The target was gluconolactonase from the Klebsiella/Raoultella group.

Target sequence: MRIDSDLTPRVIQCDIQGANGLAFSEDRRWMYTSDTPNAVIYRTPLDEQGEPGRREVFRRFQPGEGIPDGAAIDVEGCYWSAMFDGWRIARFSPTGEQLEEYRLPVRCPTMVCFGGADMRTLFITTTRENMAADEVAKYPLSGAIFTLPVAVAGMKKRAFIER

Starting minibinder sequence: DIRVLFPFDKDTKSKEDLKKMLEAFKDLYEDEEFYELFEKLVDAFINGDFTDKTIAEIMQEFEDAGYDEGFVMMLINFLMSNFS

Structure prediction before any mutation:
């Protein structure tokens, strides 16, 4: 008797990859997620079948440092996070140390994604949602999409779907 | 150095102004293929043609050019959050 049916109806939803900080290491042994309201990034080990183990704190943030929103991983295994309310994109080592940051002229980046032909262009979205009109007047690029040329290429995501 | 790919203008959310802003900044795009694809997405948004079928067709074109689904959904959410 077959107990685990893979024939259950699929709810076809387009999940936004990279939203909530979802990213996978290249070797597929780590899954990263961001708990934006609680200002923490977790990572979870995955076994050879992709089954999750015990979730760990990867990085916790203090008030005033911004909160982690969208994210992406580069080919060196570093985790790039849009630090919402933090005026920056931060690049973290595989052990959670901030290696670099890229300051923005706006307070609230929301998402990052690598692109370009060589995957060395970082695309950055920002928001003006719920901003007061005087903040938008002072920082008129609030809500813009930015690009940043980067030295380390991002990972191509096709490998995460196929085994 | 960071560059503005697409400015979000202050008070105006006219769909015609969105197209003009995209054209005014095309010289900032180092990837002409990306610009053409993003312009197509903006056109579909402006014309009210963000149907599931049209989004899927445009997303396939981005994917054929090497951009993944997550990236395209980020662009769609940007347009819908800031201009709808």
């Amino acid at each position: 008797m077959r107990i685990d049916s893979d024939l259950t109806p699929r709810v076809i939803q387009c999940d936004i990859q990279g939203a909530n900080g979802l990213a996978f290491s290249e070797d597929r042994r780590w899954m990263y997620t961001s708990d934006t309201p609680n200002a923490v990034i977790y990572r979870t080990p995955l076994d050879e079948q992709g089954e999750p183990g015990r979730r760990e704190v990867f990085r916790r943030f203090q008030p005033g440092e911004g909160i982690p929103d969208g994210a992406a991983i580069d080919v060196e295994g570093c985790y790039w996070s849009a630090m919402f309310d933090g005026w920056r994109i931060a690049r973290f080592s595989p052990t959670g140390e901030q290696l670099e940051e890229y300051r923005l002229p706006v307070r609230c980046p929301t998402m990052v994604c690598f692109g370009g032909a060589d995957m060395r262009t970082l695309f950055i979205t920002t928001t003006r949602e719920n901003m007061a009109a005087d903040e938008v007047a002072k920082y008129p690029l609030s809500g813009a999409i930015f690009t940043l040329p980067v030295a380390v290429a991002g990972m191509k995501k096709r490998a995460f779907i196929e085994r | 150095d960071i560059r503005v790919l697409f400015p979000f203008d202050k008070d105006t959310k006219s769909k015609e102004d969105l197209k003009k802003m995209l054209e005014a900044f095309k010289d900032l795009y180092e990837d002409e293929e990306f610009y053409e694809l993003f312009e197509k997405l903006v056109d579909a948004f402006i014309n009210g043609d963000f149907t599931d079928k049209t989004i899927a067709e445009i997303m396939q074109e981005f994917e054929d050019a090497g951009y993944d689904e997550g990236f395209v959904m980020m662009l769609i959410n940007f347009l819908m959050s800031n201009f709808s």

All structures and effects on binding described here were computed by a prediction model, and none was measured in a laboratory.

The first variant was Arg3Gln/Val4Glu/Met73Phe. In the binder's strand, Arg3 had paired backbone to backbone with target Thr147 and Val4 had rested on target Leu141 and Phe146, while Met73, in helix 4, had touched target Ile16. For predicted binding, the combination was detrimental, and the starting design remained the current lead. The variant could not be placed reliably on the target. A charge at the hydrophobic Val4 site was a plausible cause, though not an isolated one.

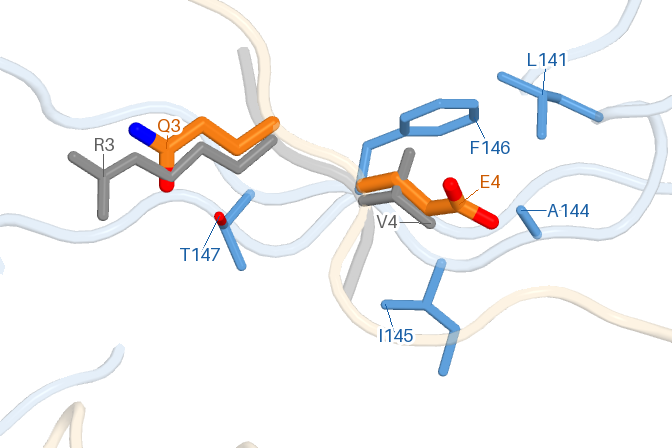
Val4Glu and Arg3Gln are shown near target Leu141, Phe146 and Thr147, with old side chains gray, new ones orange and target residues blue. Only one of the repeated predictions is pictured each time, with dashes for its possible hydrogen bonds; only those that persist from model to model count as bonds in the text.

In Phe6Trp/Phe38Tyr/Met73Leu, Phe6 had shared a backbone hydrogen bond with target Ile145, Phe38 had lacked a lasting contact, and Met73 had touched target Ile16. The set was predicted to be binding-neutral and was not kept. Trp6 retained the bond, which requires no particular side chain, and Leu73 met target Val11. The binder shifted, and its gained and lost contacts may have cancelled out.

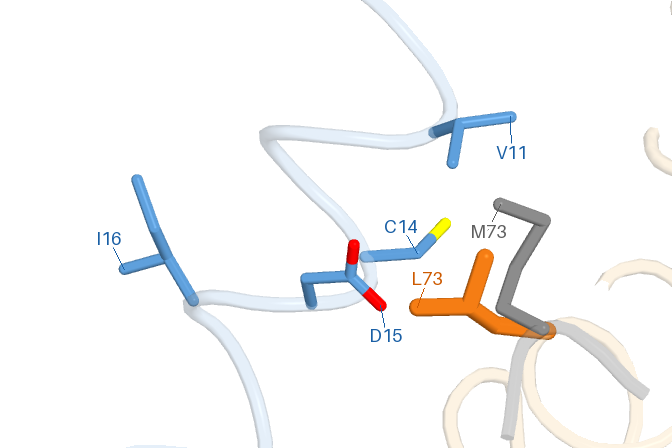
Met73Leu is shown with target Val11 and Ile16.

Phe8Trp/Leu75Phe changed a loop residue that had lain against target Arg128 and Gly143 and a helix 4 residue that had grazed target Ile145. Modelled binding was on par with that of the current lead, which stayed. In a shifted pose, Trp8 kept both neighbours but lost its backbone hydrogen bond to Arg128, and Phe75 found no regular partner. The added bulk apparently offered little.

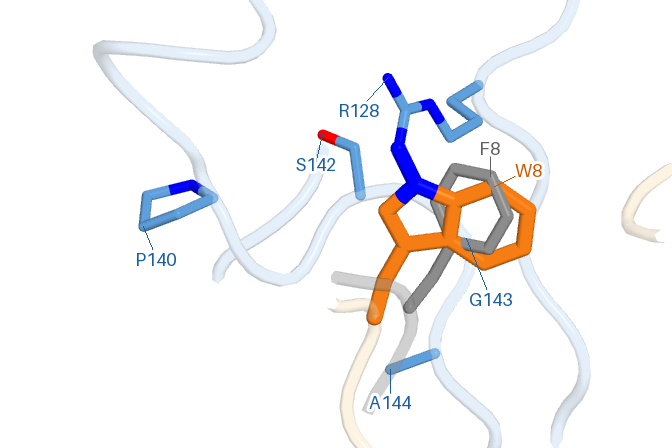
Phe8Trp is shown with target Arg128 and Gly143.

In Leu28Tyr/Tyr67Lys, Leu28 of helix 1 had made no consistent contact, and the loop residue Tyr67 had leaned on target Gly115. For computed binding, the pair was beneficial, and it became the current lead. The binder repositioned, with Tyr28 lying against target Thr121, Phe123 and Thr147 and hydrogen-bonding to that last threonine, while Lys67 was disengaged. A ring tipped with a hydroxyl probably suited this partly aromatic, partly polar patch, although neither replacement was tested alone.

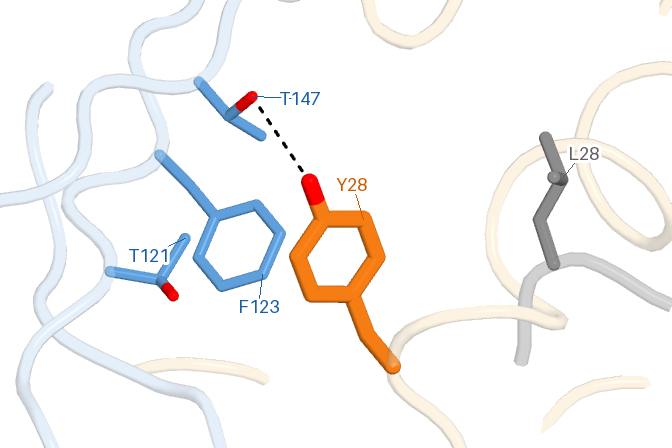
Leu28Tyr is shown with target Thr121, Phe123 and Thr147, the old binder superimposed on the new pose.

Next came Tyr29Leu/Asp68Asn/Phe71Met. Tyr29 had had no regular partner, Asp68 had touched target Lys156 and bonded to the Lys157 backbone, and Phe71 had covered target Cys113 and Phe123. The set was a predicted gain for binding and was carried forward. Asn68 hydrogen-bonded to the backbone of target Phe114, Met71 added target Gly115 to the old contacts, and Leu29 stayed uninvolved. The amide and the flexible methionine may have fitted this stretch more closely.

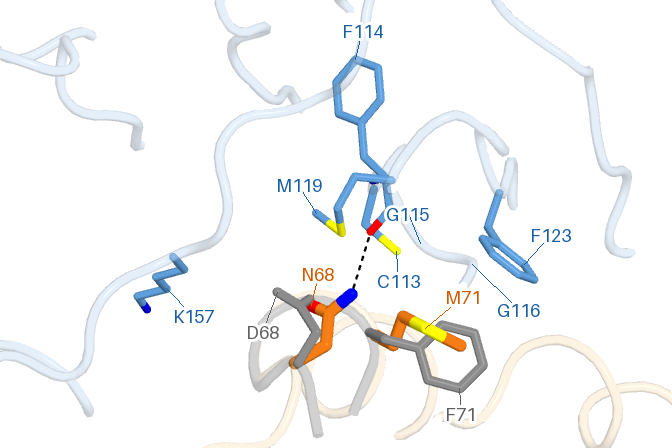
Asp68Asn and Phe71Met are shown with target Cys113, Phe114, Gly115, Phe123 and Lys157.

Phe8Leu/Met71Lys replaced the ring beside target Arg128 and Gly143 and the methionine on target Cys113, Gly115 and Phe123. Predicted binding was far worse than that of the current lead. The pose moved, and Leu8 kept its neighbours, but Lys71 held only Cys113 and binder Asn68 lost its bond to target Phe114. Placing a charge on a hydrophobic patch seemed the likelier cause, and new hydrogen bonds elsewhere did not compensate.

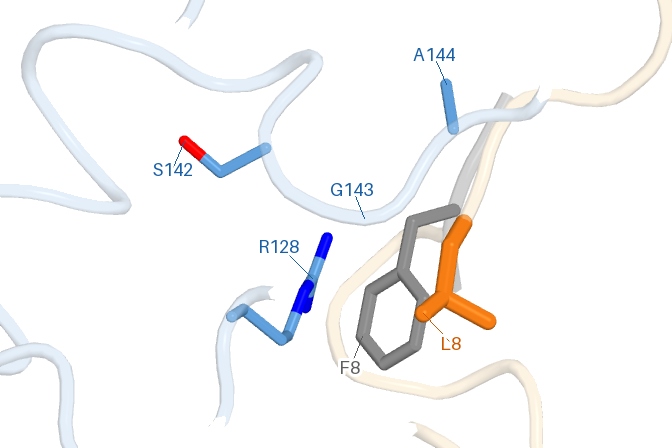
Phe8Leu is shown with target Arg128 and Gly143.

Phe25Leu/Tyr28Trp altered helix 1, where Phe25 had contacted target Phe123 and Ile145, and Tyr28 target Gly116, Thr121 and Phe123. For modelled binding, the pair was detrimental and was dropped. Leu25 no longer engaged the target, and Trp28 kept Thr121 and Phe123 but not Gly116. Leucine probably lacked the reach of the phenyl ring.

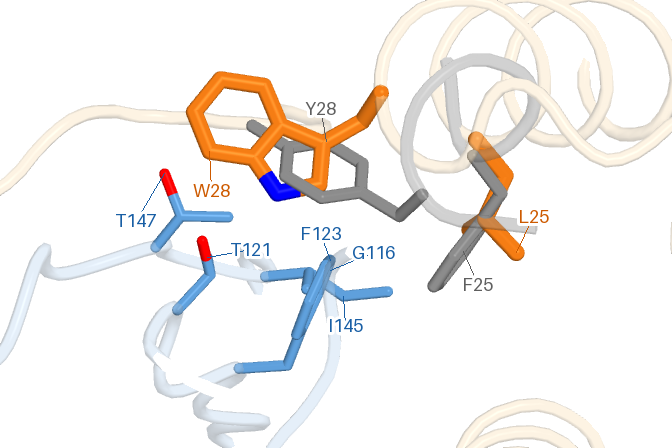
Tyr28Trp and Phe25Leu are shown with target Thr121, Phe123 and Ile145.

In Arg3Glu/Met73Glu/Ser81Thr, Arg3 had paired with target Thr147, Met73 had touched target Ile16, and Ser81 had brushed target Glu129. The set was a computed gain for binding and became the current lead. Glu73 formed a salt bridge with target Lys157, Glu3 preserved the backbone pairing, and Thr81 lightly met target Thr127 and Glu129. The new charge pair was the most evident explanation, though its share could not be separated.

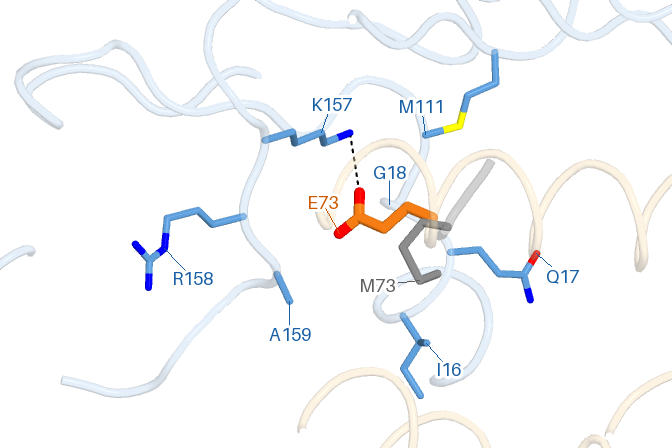
Met73Glu is shown with target Ile16 and Lys157.

Leu5Met/Met21Gln/Glu69Ile followed. Leu5 had sat among target Phe123, Ile145 and Thr147, Met21 had touched Ile145, and Glu69 had met target Arg158 and bonded to the Ile145-distant backbone of Ala159. Binding was predicted to be worse than that of the current lead. Met5 kept the strand contacts, but Gln21 disengaged, Ile69 touched Ala159 without the hydrogen bond, and binder Phe25 and Tyr28 lost some packing. The missing bond and a looser helix 1 may both have mattered.

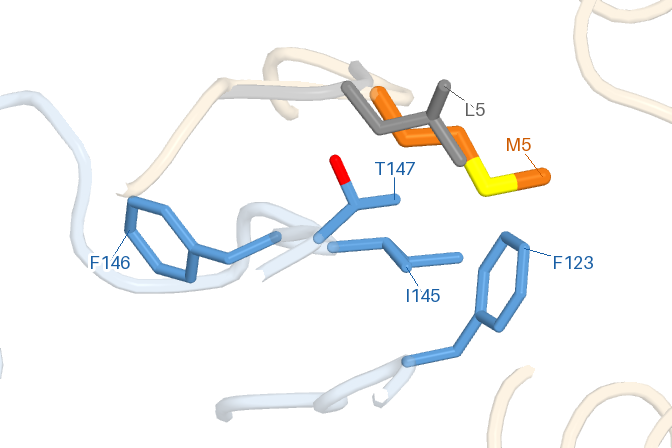
Leu5Met is shown with target Phe123, Ile145 and Thr147.

In Pro7Ala/Met21Ile, Pro7 had skimmed target Ala144 and Met21 had rested on target Ile145. For predicted binding, the pair was beneficial and was adopted. Ala7 only brushed target Leu141 and Ala144, and Ile21 made no persistent contact, so their own contacts did not explain the result. Binder Phe6 now lay against Ile145, and Lys10 took over from Phe8 in bonding to target Arg128. Removing the proline may have let the loop settle.

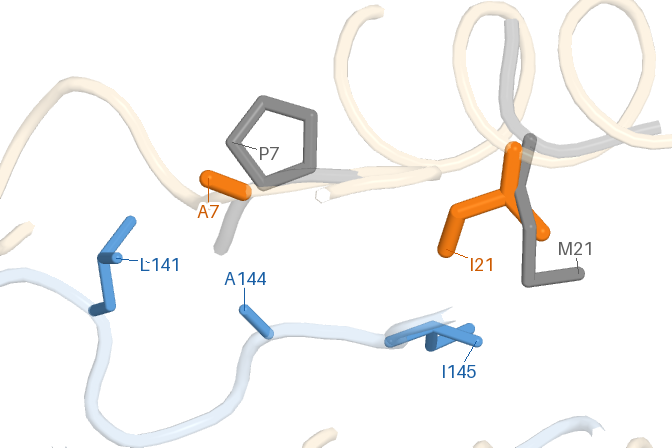
Pro7Ala and Met21Ile are shown with target Leu141, Ala144 and Ile145.

Glu73Tyr/Phe78Ala changed the salt-bridge partner of target Lys157 and a helix 4 ring that had spanned target Thr125, Gly143 and Ile145. The pair was a modelled loss for binding and was set aside. Tyr73 traded the bridge for contact with target Ile16, and Ala78 reached only Ile145. Either the lost charge pair or the vacated space could have been responsible.

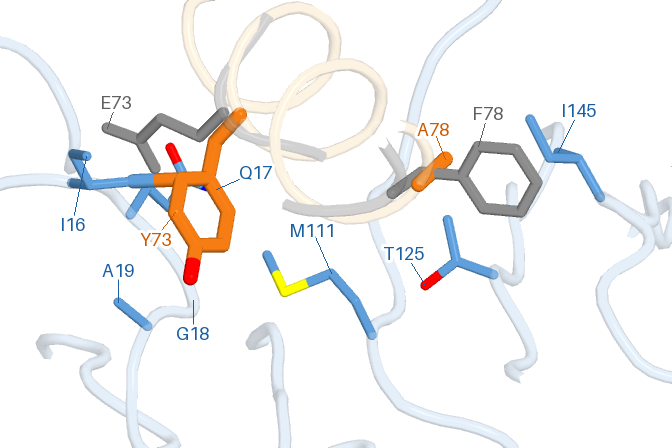
Glu73Tyr and Phe78Ala are shown with target Ile16, Thr125 and Ile145.

In Glu3Val/Glu30Phe/Phe78Gln, Glu3 had paired with target Thr147, Glu30 had touched target Ala117 from a loop, and Phe78 had covered target Thr125, Gly143 and Ile145. Computed binding was far worse than that of the current lead. Val3 kept the pairing and Phe30 moved to target Gly116. Gln78 still met Thr125 and Ile145 and hydrogen-bonded to the Gly143 backbone, but nearby binder Asn77 and Asn82 lost interactions. A polar amide was probably a poor substitute for the ring, although the other replacements may have contributed.

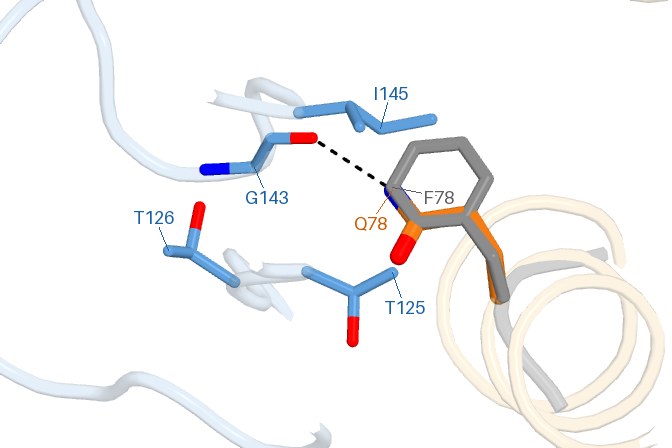
Phe78Gln is shown with target Thr125, Gly143 and Ile145.

Gly70Glu/Met80Arg lay in helix 4, where Gly70 had grazed target Cys113 and Lys157 and Met80 had lacked a stable partner. The pair was predicted to be binding-neutral and was not retained. Glu70 stayed marginal, forming no salt bridge, and Arg80 stayed uninvolved. These peripheral sites seemed to tolerate charge.

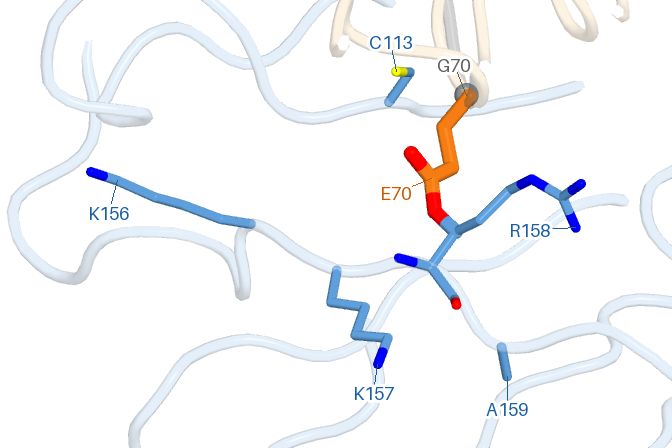
Gly70Glu is shown with target Cys113 and Lys157.

In Phe6Met/Glu30Lys, Phe6 had both paired with and leaned on target Ile145, and Glu30 had touched target Ala117. Expected binding was worse than that of the current lead. Met6 preserved both interactions, whereas Lys30 lost its contact and binder Met71 slipped off target Cys113. The charge reversal may have been costly, but the contacts did not settle the cause.

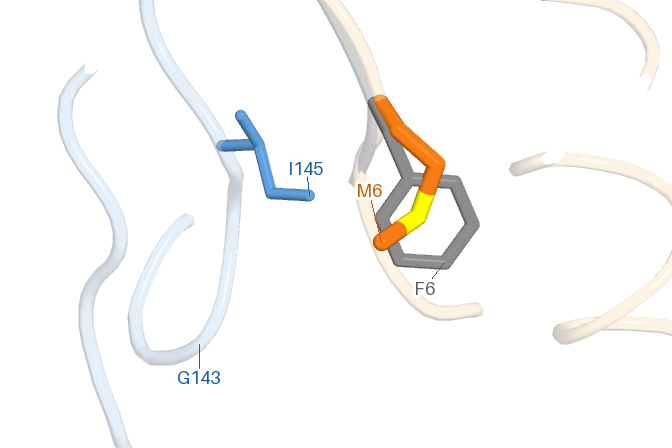
Phe6Met is shown with target Gly143 and Ile145.

In Asp1Ser/Ile2Leu/Thr81Ser, Asp1 had touched target Pro149, Ile2 target Phe146 and Leu148, and Thr81 target Thr127. For predicted binding, the set was neutral, leaving the current lead in place. Leu2 additionally reached target Leu104, while both serines made only glancing contacts, so small gains and losses probably balanced.

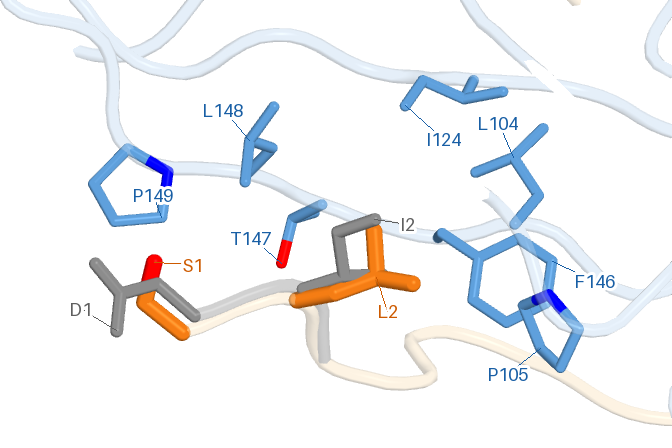
Ile2Leu and Asp1Ser are shown with target Leu104, Phe146, Leu148 and Pro149.

The best design overall carried Arg3Glu/Pro7Ala/Met21Ile/Leu28Tyr/Tyr29Leu/Tyr67Lys/Asp68Asn/Phe71Met/Met73Glu/Ser81Thr. Its predicted binding was far better than that of the starting design, and its interface was modelled with confidence.

Final sequence: DIEVLFAFDKDTKSKEDLKKILEAFKDYLEDEEFYELFEKLVDAFINGDFTDKTIAEIMQEFEDAGKNEGMVEMLINFLMTNFS

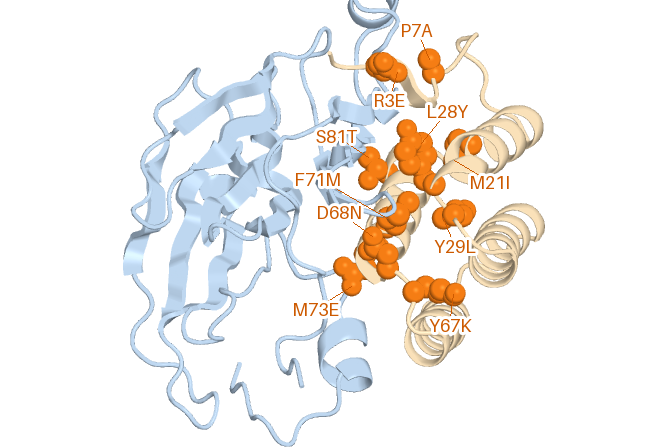
The whole final complex is shown with the target pale blue, the binder pale orange and the side chains that differ from the start as orange spheres.

The predictions favored a binder strand whose backbone paired with target Thr147 and Ile145 through positions 3 and 6, with hydrophobic side chains at 2, 4 and 5. They also favored nonpolar cover for the target surface around Cys113, Phe123, Thr125 and Ile145, supplied by the binder's aromatic Phe25, Tyr28 and Phe78 and flexible Met71 and Met74. Around that core, the preferred binder residues were polar and had specific partners: Asn68 for the target Phe114 backbone, Glu73 for target Lys157, and Lys10, Lys13 and Asn82 for the target loop from Thr126 to Glu129.

Because replacements always came in groups, the warnings for single positions remained inferences. The predictions disfavored variants with a charge at binder position 4 or 71, a smaller side chain at 25, a small or polar one at 78, or the removal of glutamate from 30, 69 or 73. Added bulk at 8 and 75 and added charge at 70 and 80 brought no predicted benefit.